# Fitting a minibinder to an ECF sigma factor

A tryptophan near the end of a helix marks this binding site, with a cluster of arginines on one side and a largely nonpolar surface on the other. The target is an RNA polymerase sigma-24 subunit of the ECF subfamily from Cellulomonadaceae, or possibly one domain of it, and the binder is a helical miniprotein of 67 residues. All structures and outcomes here are computed, not measured.

Target sequence: MLPRTEPADDPTDDRPTPDGREADGRAADGPTGERPVPARAASREDEPDDERPAAPPVEHDSTWFTAVVRAHQRDLHRYLVRRAPGEADDLTADVLTIAWRRRDDVPDGAELPWLYRTAGFVLANHRRKGRPIPVERVPEEIDDDDPALRAVHDERVREALGALSPRDRQIVLLNAWEGLTGQALAEVLGIGRGGADAALSRARARLAAAWGESA

Starting binder: SREEAEELIAEFEEEIAAAEADGDSDLMRELWEDFLAELFELAEDDDELRYIYLNYWIQYVAFYASQ

Modelled complex:
Amino acid sequence: MLPRTEPADDPTDDRPTPDGREADGRAADGPTGERPVPARAASREDEPDDERPAAPPVEHDSTWFTAVVRAHQRDLHRYLVRRAPGEADDLTADVLTIAWRRRDDVPDGAELPWLYRTAGFVLANHRRKGRPIPVERVPEEIDDDDPALRAVHDERVREALGALSPRDRQIVLLNAWEGLTGQALAEVLGIGRGGADAALSRARARLAAAWGESA
Amino acid sequence: SREEAEELIAEFEEEIAAAEADGDSDLMRELWEDFLAELFELAEDDDELRYIYLNYWIQYVAFYASQ
Repeated sequence: MLPRTEPADDPTDDRPTPDGREADGRAADGPTGERPVPARAASREDEPDDERPAAPPVEHDSTWFTAVVRAHQRDLHRYLVRRAPGEADDLTADVLTIAWRRRDDVPDGAELPWLYRTAGFVLANHRRKGRPIPVERVPEEIDDDDPALRAVHDERVREALGALSPRDRQIVLLNAWEGLTGQALAEVLGIGRGGADAALSRARARLAAAWGESA
Repeated sequence: SREEAEELIAEFEEEIAAAEADGDSDLMRELWEDFLAELFELAEDDDELRYIYLNYWIQYVAFYASQ
């Protein structure tokens, strides 16, 4: 039996977009399609002009790549297990192959968010290859295209998550499963910190509304 | 482990029910947050516990998003 109810009254009128096109079309471009202009140049402008002991430039060579894999492969794999459990080993390898190929694009100090963002594109591309791109297809009430929902056996949870837009569902799951908020969430989403905070707040409110309606 | 999680859930269910009966809103929030933090840790390498966690996490969000 579910825990005793809270007062359930945070109504958000959050109708899913009937098209579903955002979910189906977003992953085709890979991690470079929405690459923000790096804020790293702005960060350097914030520092005094005085000399500091400069760290050597980090070359993104095979030694660097081995370190990235060692540090982050477990978290990346768990991210993929939760969203595509039968496919996680292959998708992890795909993400890491992209990370090697695009190694000059991976920001120092934000490797894991970059890997998560890349995994999102790989998942969306994988999902599209498993379904034809429909022209005549009517959007379903629940987004059955998301493999993460197929692994969710609790019907009420699945219905509430399925009622969200693919973007809102991505955001709430990054928060719930990976514990991401703030700047780390912003980096995965490819938006500014304030936009990420607002998007998370709105997505959680829409999830709360969907949960109340599925009761 | 799953046994640890089952014990944690059972204790939480009893404690939250008692706090609700007492109308102790501060204790209820503390119990929820402590419970979710502990269950998140136990679920790190267990996919089934991660789905159970998600169920409780949604309930927490739904309740406290309205406050």

In the starting model, binder residues F40, R50, Y51 and L54 surround that tryptophan, W177. Binder E44 and D45 pair with target R78 and R74, while the binder's third helix runs across target V157, L207 and W211. Each variant is compared with the parent sequence, meaning the best design so far.

## The third helix near target R204

Y64E replaces a binder tyrosine that has no stable contact with the target. Computed binding goes up sharply, and this variant becomes the parent sequence. The glutamate forms a salt bridge with target R204, while the binder shifts and its A62 leaves target A208. Giving the arginine an oppositely charged partner probably explains the gain.

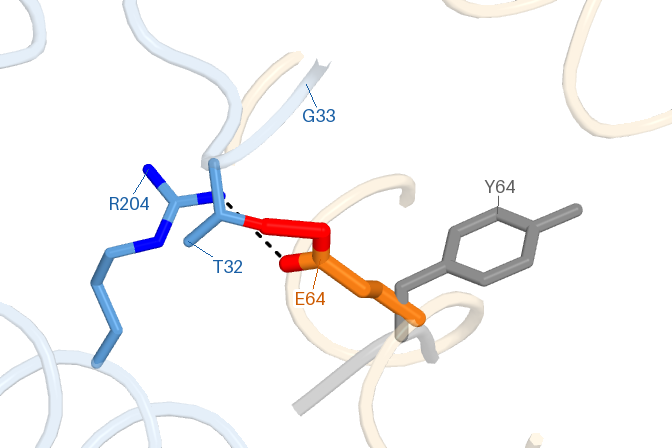
Y64E near target R204, T32 and G33, with the old side chain in gray, the new one in orange and target residues in blue. Only one of the repeated predictions is pictured each time, with dashes for its possible hydrogen bonds; the text counts only contacts that most of the models share.

The next variant combines R2L, D34S and W57Y. Of the old residues, only W57 holds contact with the target, at V172, N175, A176 and L207. The combination is predicted to weaken binding greatly and is dropped. Y57 lies against target D154 and V157 instead, hydrogen-bonding to the D154 backbone, and binder I58 loses target V157. The helix seems to have slipped, but no single swap can be blamed.

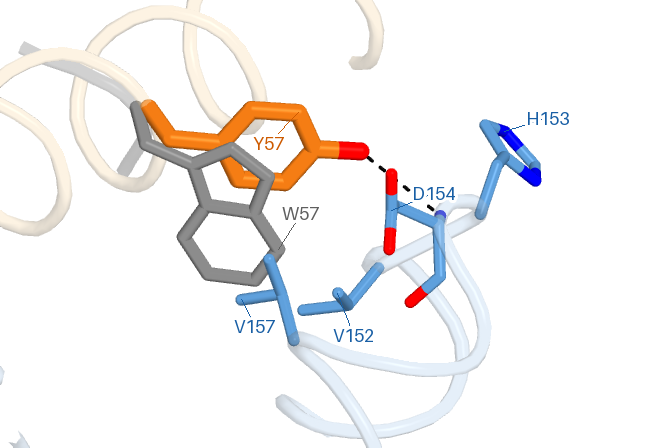
W57Y with target V152, H153, D154 and V157, the old binder overlaid on the new pose.

## Around target W177 and the arginine cluster

F40K puts a lysine in the second helix, where phenylalanine rests on target W177. The variant is more likely to bind, by the model, and becomes the parent sequence. K40 still lies against W177 and adds a hydrogen bond to its backbone. In the adjusted pose, binder E41 and E44 gain salt bridges to target R78 and R82 respectively, and binder A43 meets W177 as Y51 leaves it. Lysine may suit this spot because its carbon chain can cover a ring while its tip reaches a carbonyl.

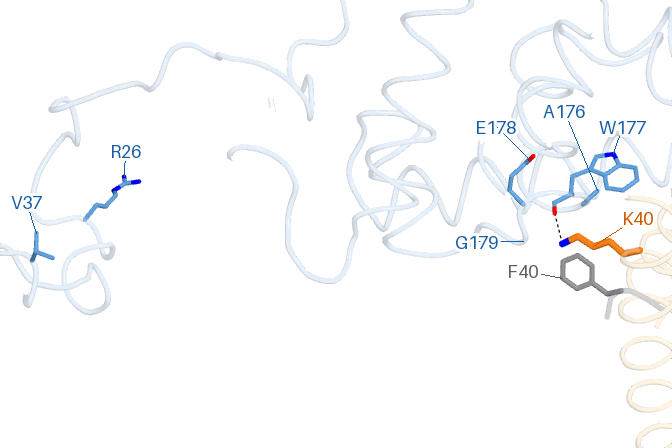
F40K beside target A176, W177, E178 and G179.

D47L changes a third-helix aspartate that has no regular partner on the target. Computed binding is about level, so the swap is set aside. The leucine finds no lasting contact either, which likely explains the result.

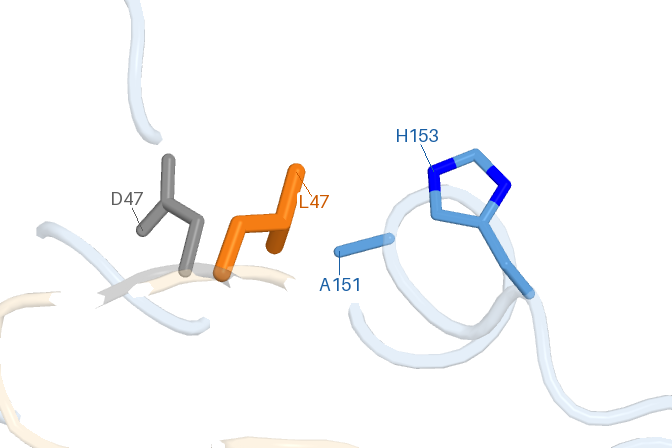
D47L with target A151 and H153.

R50S shortens a binder arginine that lies against target R82 and W177. The score hardly moves, and the parent sequence stays. S50 still touches R82, and its backbone hydrogen-bonds to W177. Nearby, binder D45 gains a salt bridge to target R74 while binder E41 loses its own to R78, so gains and losses may cancel.

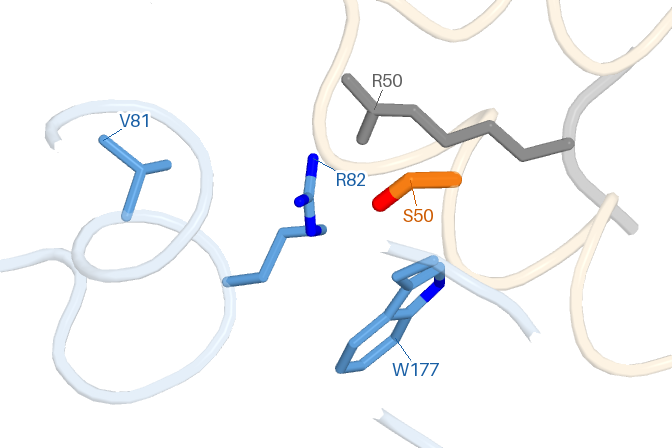
R50S among target V81, R82 and W177.

## Target D154, R78 and the surface around W177

N55G removes a binder side chain that hydrogen-bonds to target D154 and touches V157 and W211. Predicted binding is essentially unchanged, and N55 is retained. Glycine only grazes target H153, V157 and W211, suggesting that the asparagine's contacts add little overall.

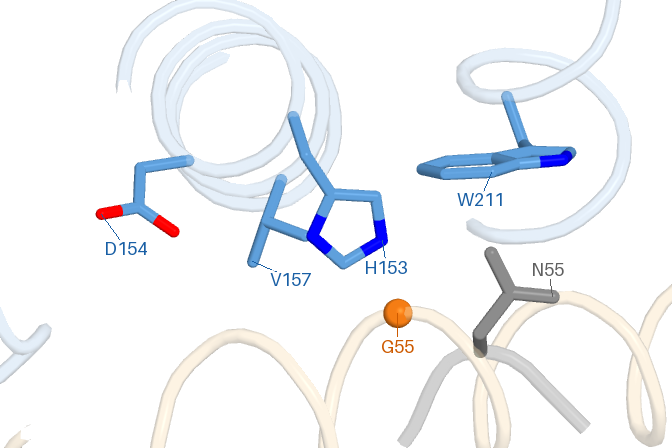
N55G facing target H153, D154, V157 and W211.

D45A alters the loop between the binder's second and third helices, where the aspartate now forms a salt bridge with target R78. Computed binding goes down steeply, and the swap is rejected. Alanine has no stable contact, and the binder sits in a different pose. The charge pair probably helps to locate the loop against the arginine cluster.

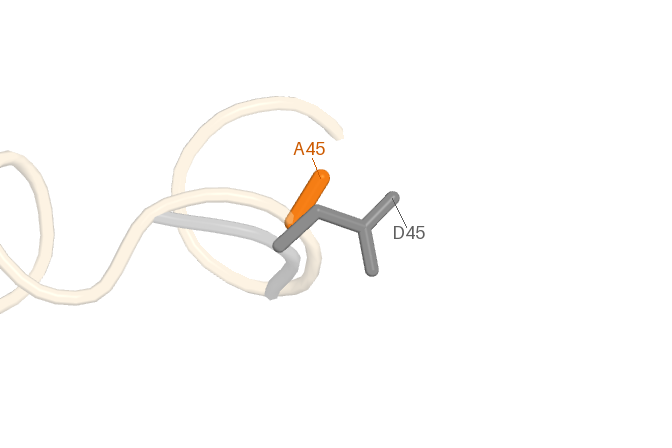
D45A, with the old binder overlaid on the new pose and no target residue near enough to draw.

Y53W enlarges a binder ring that touches target A176 and W177 and hydrogen-bonds to the A176 backbone. The variant is about as likely to bind, by the model, and is not kept. Tryptophan touches both residues without the hydrogen bond, while binder K40 gains one to that backbone, perhaps compensating.

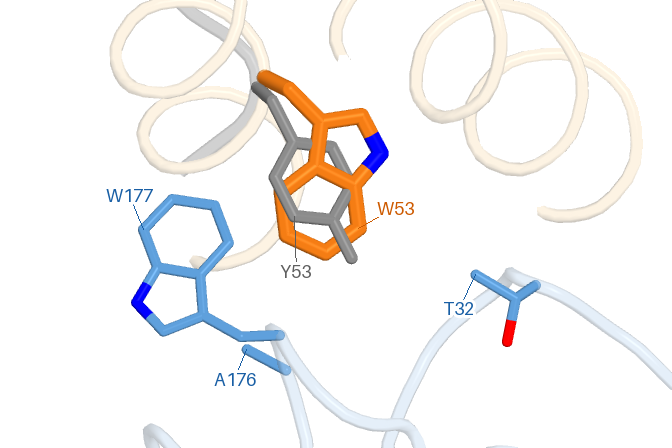
Y53W next to target A176, W177 and T32.

L54F, A62W and A65I together add bulk along the third helix. In the parent sequence, L54 contacts target V157 and W177, A62 rests on target A208, and A65 just brushes it. The variant is far inferior by the score and is discarded. The model cannot place the binder reliably, so there are no new contacts to interpret. Crowding is plausible, but the swaps cannot be judged separately.

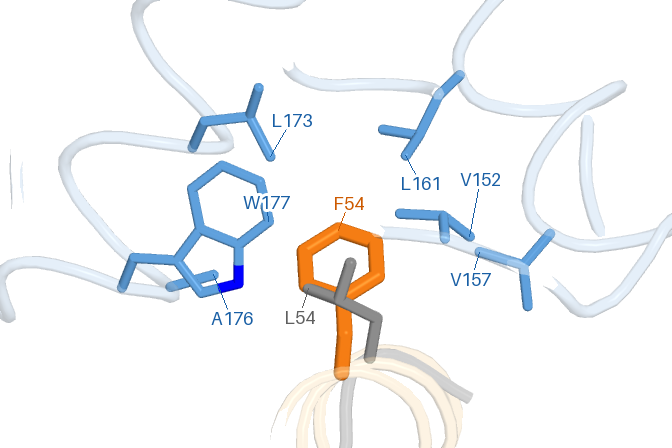
L54F amid target V157, L161, L173, A176 and W177.

## The edge from target R78 to P85

E44I is now combined with D47L and R50S. Binder E44 forms salt bridges with target R78 and R82 and touches W177, D47 has no regular partner, and R50 lies against R82 and W177. The trio is predicted to strengthen binding, and all three swaps enter the parent sequence.

The binder shifts, with I44 against target R78, L47 on target V81, R82 and P85, and the S50 backbone hydrogen-bonded to W177. Binder Y51 also returns to W177. Arginines have nonpolar stems, and covering these may make up for the lost salt bridges. D47L and R50S each change little alone and E44I is never tested alone, so the gain could come from I44 or from cooperation among the swaps.

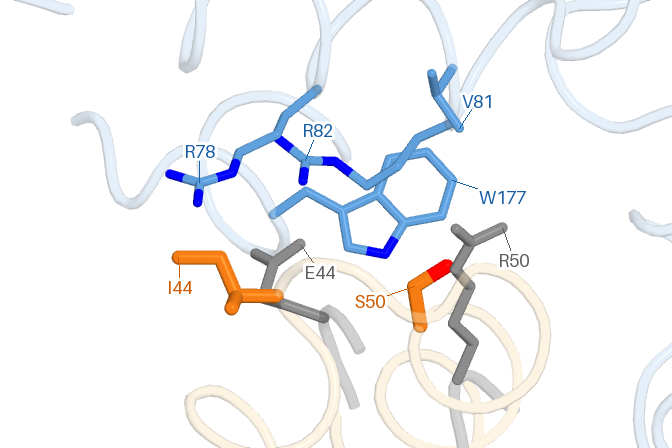
E44I and R50S with target R78, V81, R82 and W177.

## The patch at target A176 and the interface margins

W57F reduces the binder ring that spans target V172, N175, A176 and L207. Computed binding stays roughly the same, and W57 remains. Phenylalanine reaches only A176, which binder Y53 now also leans on. A smaller aromatic ring appears sufficient.

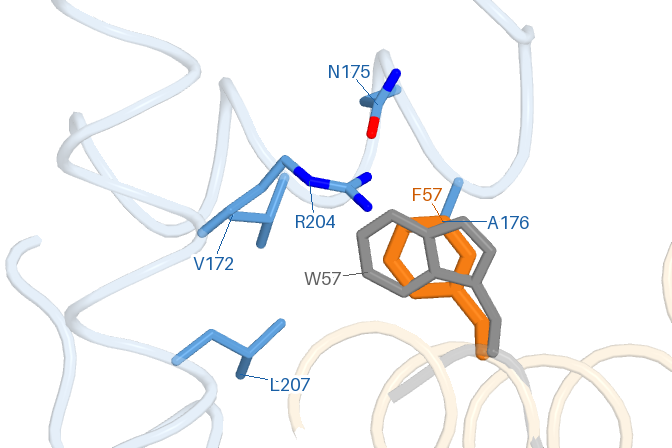
W57F near target V172, N175, A176 and L207.

W57Q puts a flexible, polar side chain in place of that same tryptophan. This variant is less likely to bind, by the model, and is dropped. Glutamine also touches only target A176, although binder V61 gains target A208 and binder E64 recovers the R204 salt bridge, which the current parent sequence lacks. The contacts alone do not explain the difference from phenylalanine, but a ring may cover this patch better.

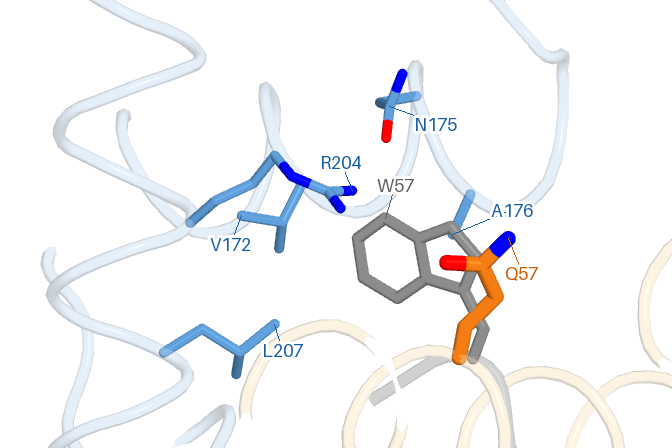
W57Q near target V172, N175, A176 and R204.

E48L replaces a binder glutamate with no persistent target contact. The score is comparable, so the parent sequence stands. Leucine only skims target L149, probably burying too little surface to matter.

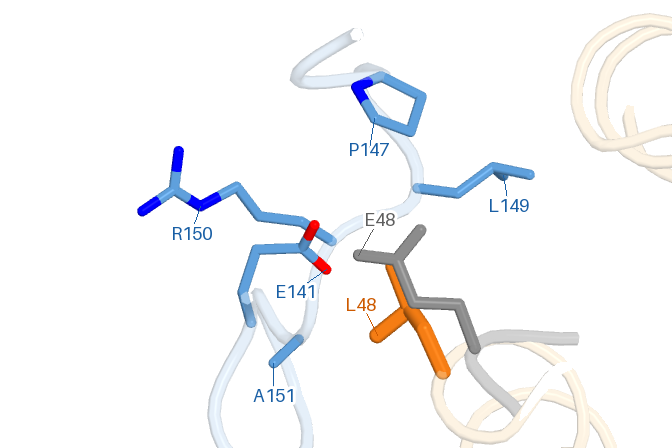
E48L with target P147, L149, R150 and A151.

I44V trims one carbon from the binder residue resting on target R78. Predicted binding holds steady, and I44 stays. Valine keeps that contact, and binder E64 pairs with target R204 as the pose adjusts. Either branched side chain seems able to cover the stem of R78.

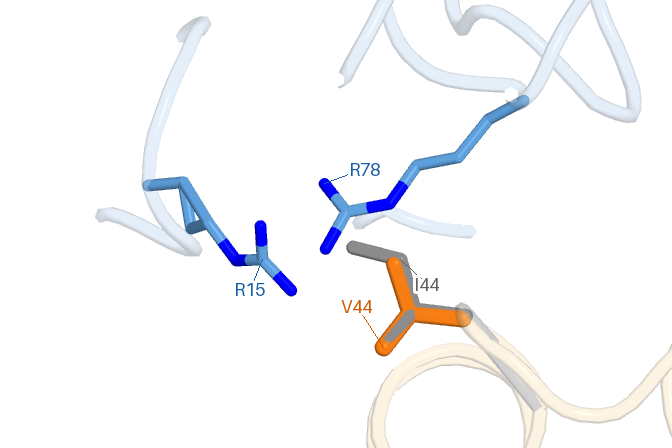
I44V with target R78 and R15, the old binder overlaid on the new pose.

W57Y, this time alone, again replaces the tryptophan over target V172, N175, A176 and L207. The model finds binding about equally likely, and the swap is not adopted. Tyrosine touches N175 and A176 and hydrogen-bonds to target N175 and R204. This supports a preference for aromatic rings here. It also suggests that the earlier loss with R2L and D34S involves those swaps or the different parent sequence.

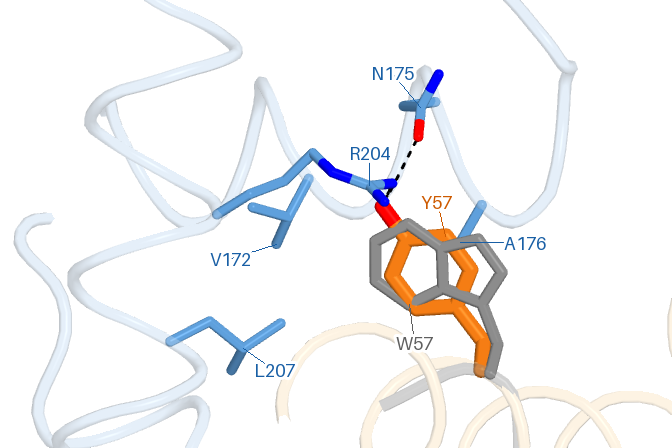
W57Y beside target N175, A176, R204 and L207.

E48D, L54R and W57K come as a set. Binder E48 has no regular partner, L54 sits on target V157, L173 and W177, and W57 covers the A176 patch. Computed binding falls a long way, and the set is rejected. The binder takes another pose, in which R54 touches target W177 but lies close to the like-charged R82. K57 hydrogen-bonds to the target A176 backbone, and D48 stays unengaged. Charging two central nonpolar positions is the likely cause, though no swap is isolated.

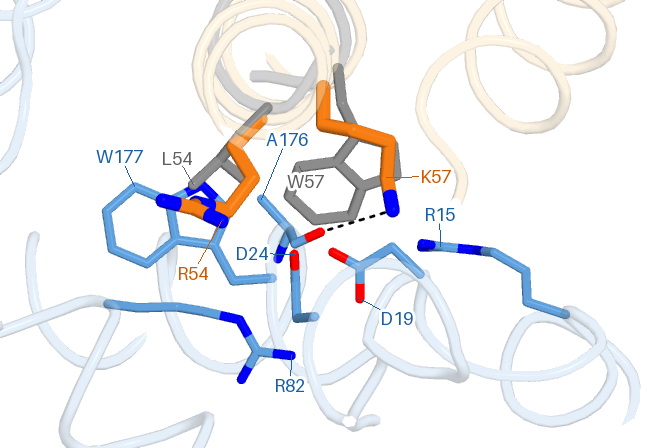
L54R and W57K with target R82, A176 and W177, the old binder overlaid on the new pose.

K40Q removes the charge from a binder residue that now hydrogen-bonds to the backbones of target A176 and W177. Predicted binding is similar, and K40 is kept. Glutamine preserves the bond to A176, so donating a hydrogen bond may matter more here than carrying a charge.

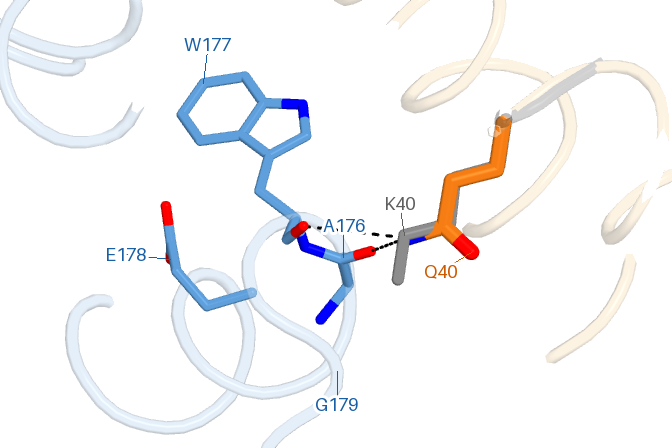
K40Q alongside target A176, W177, E178 and G179.

N55H replaces a binder asparagine that now touches target H153 and V157 and hydrogen-bonds to the H153 backbone. The variant is on a par by the score and is not carried forward. Histidine hydrogen-bonds to target D154 and contacts V157 and W211. Together with the glycine result, this points to a tolerant position.

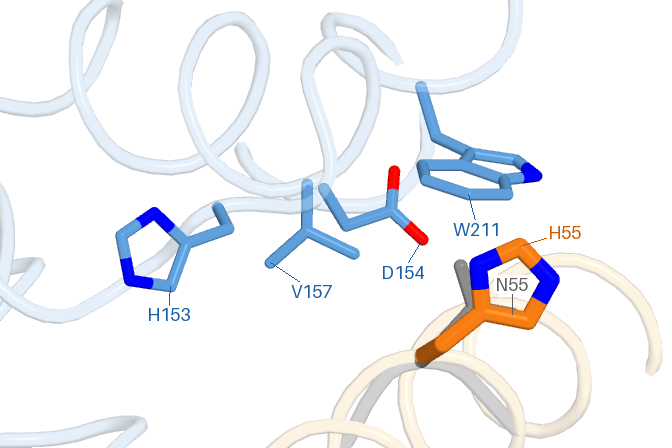
N55H facing target H153, D154, V157 and W211.

## The whole interface

The best design carries F40K, E44I, D47L, R50S and Y64E. It is far superior to the start by the score, and its interface is predicted with confidence.

Best binder: SREEAEELIAEFEEEIAAAEADGDSDLMRELWEDFLAELKELAIDDLELSYIYLNYWIQYVAFEASQ

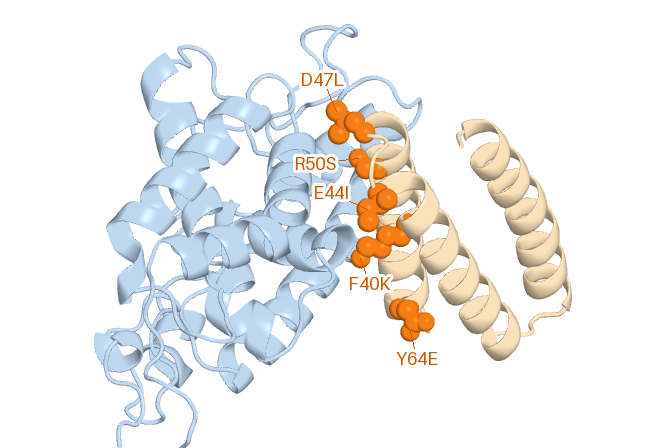
The final complex, with the target in pale blue, the binder in pale orange and side chains that differ from the start as orange spheres.

The predictions favor a nonpolar helical face, with binder L54 and I58 covering the surface formed by target V157, L173, W177, L207 and W211, and an aromatic ring at binder position 57 over target A176. Around target W177, they favor a hydrogen-bond donor at binder position 40, either lysine or glutamine, directed at the target backbone.

At the arginine cluster, the preferred arrangement keeps binder D45 paired with target R78, accompanied by isoleucine or valine at 44, leucine at 47 and serine at 50 as a group. Glutamate is favored at binder position 64 near target R204, although that salt bridge comes and goes and is absent from the best design's model. Binder positions 48 and 55 tolerate the single swaps tried. The predictions argue against removing the acid at 45, putting glutamine at 57, placing positive charges at both 54 and 57, or enlarging 54, 62 and 65 together.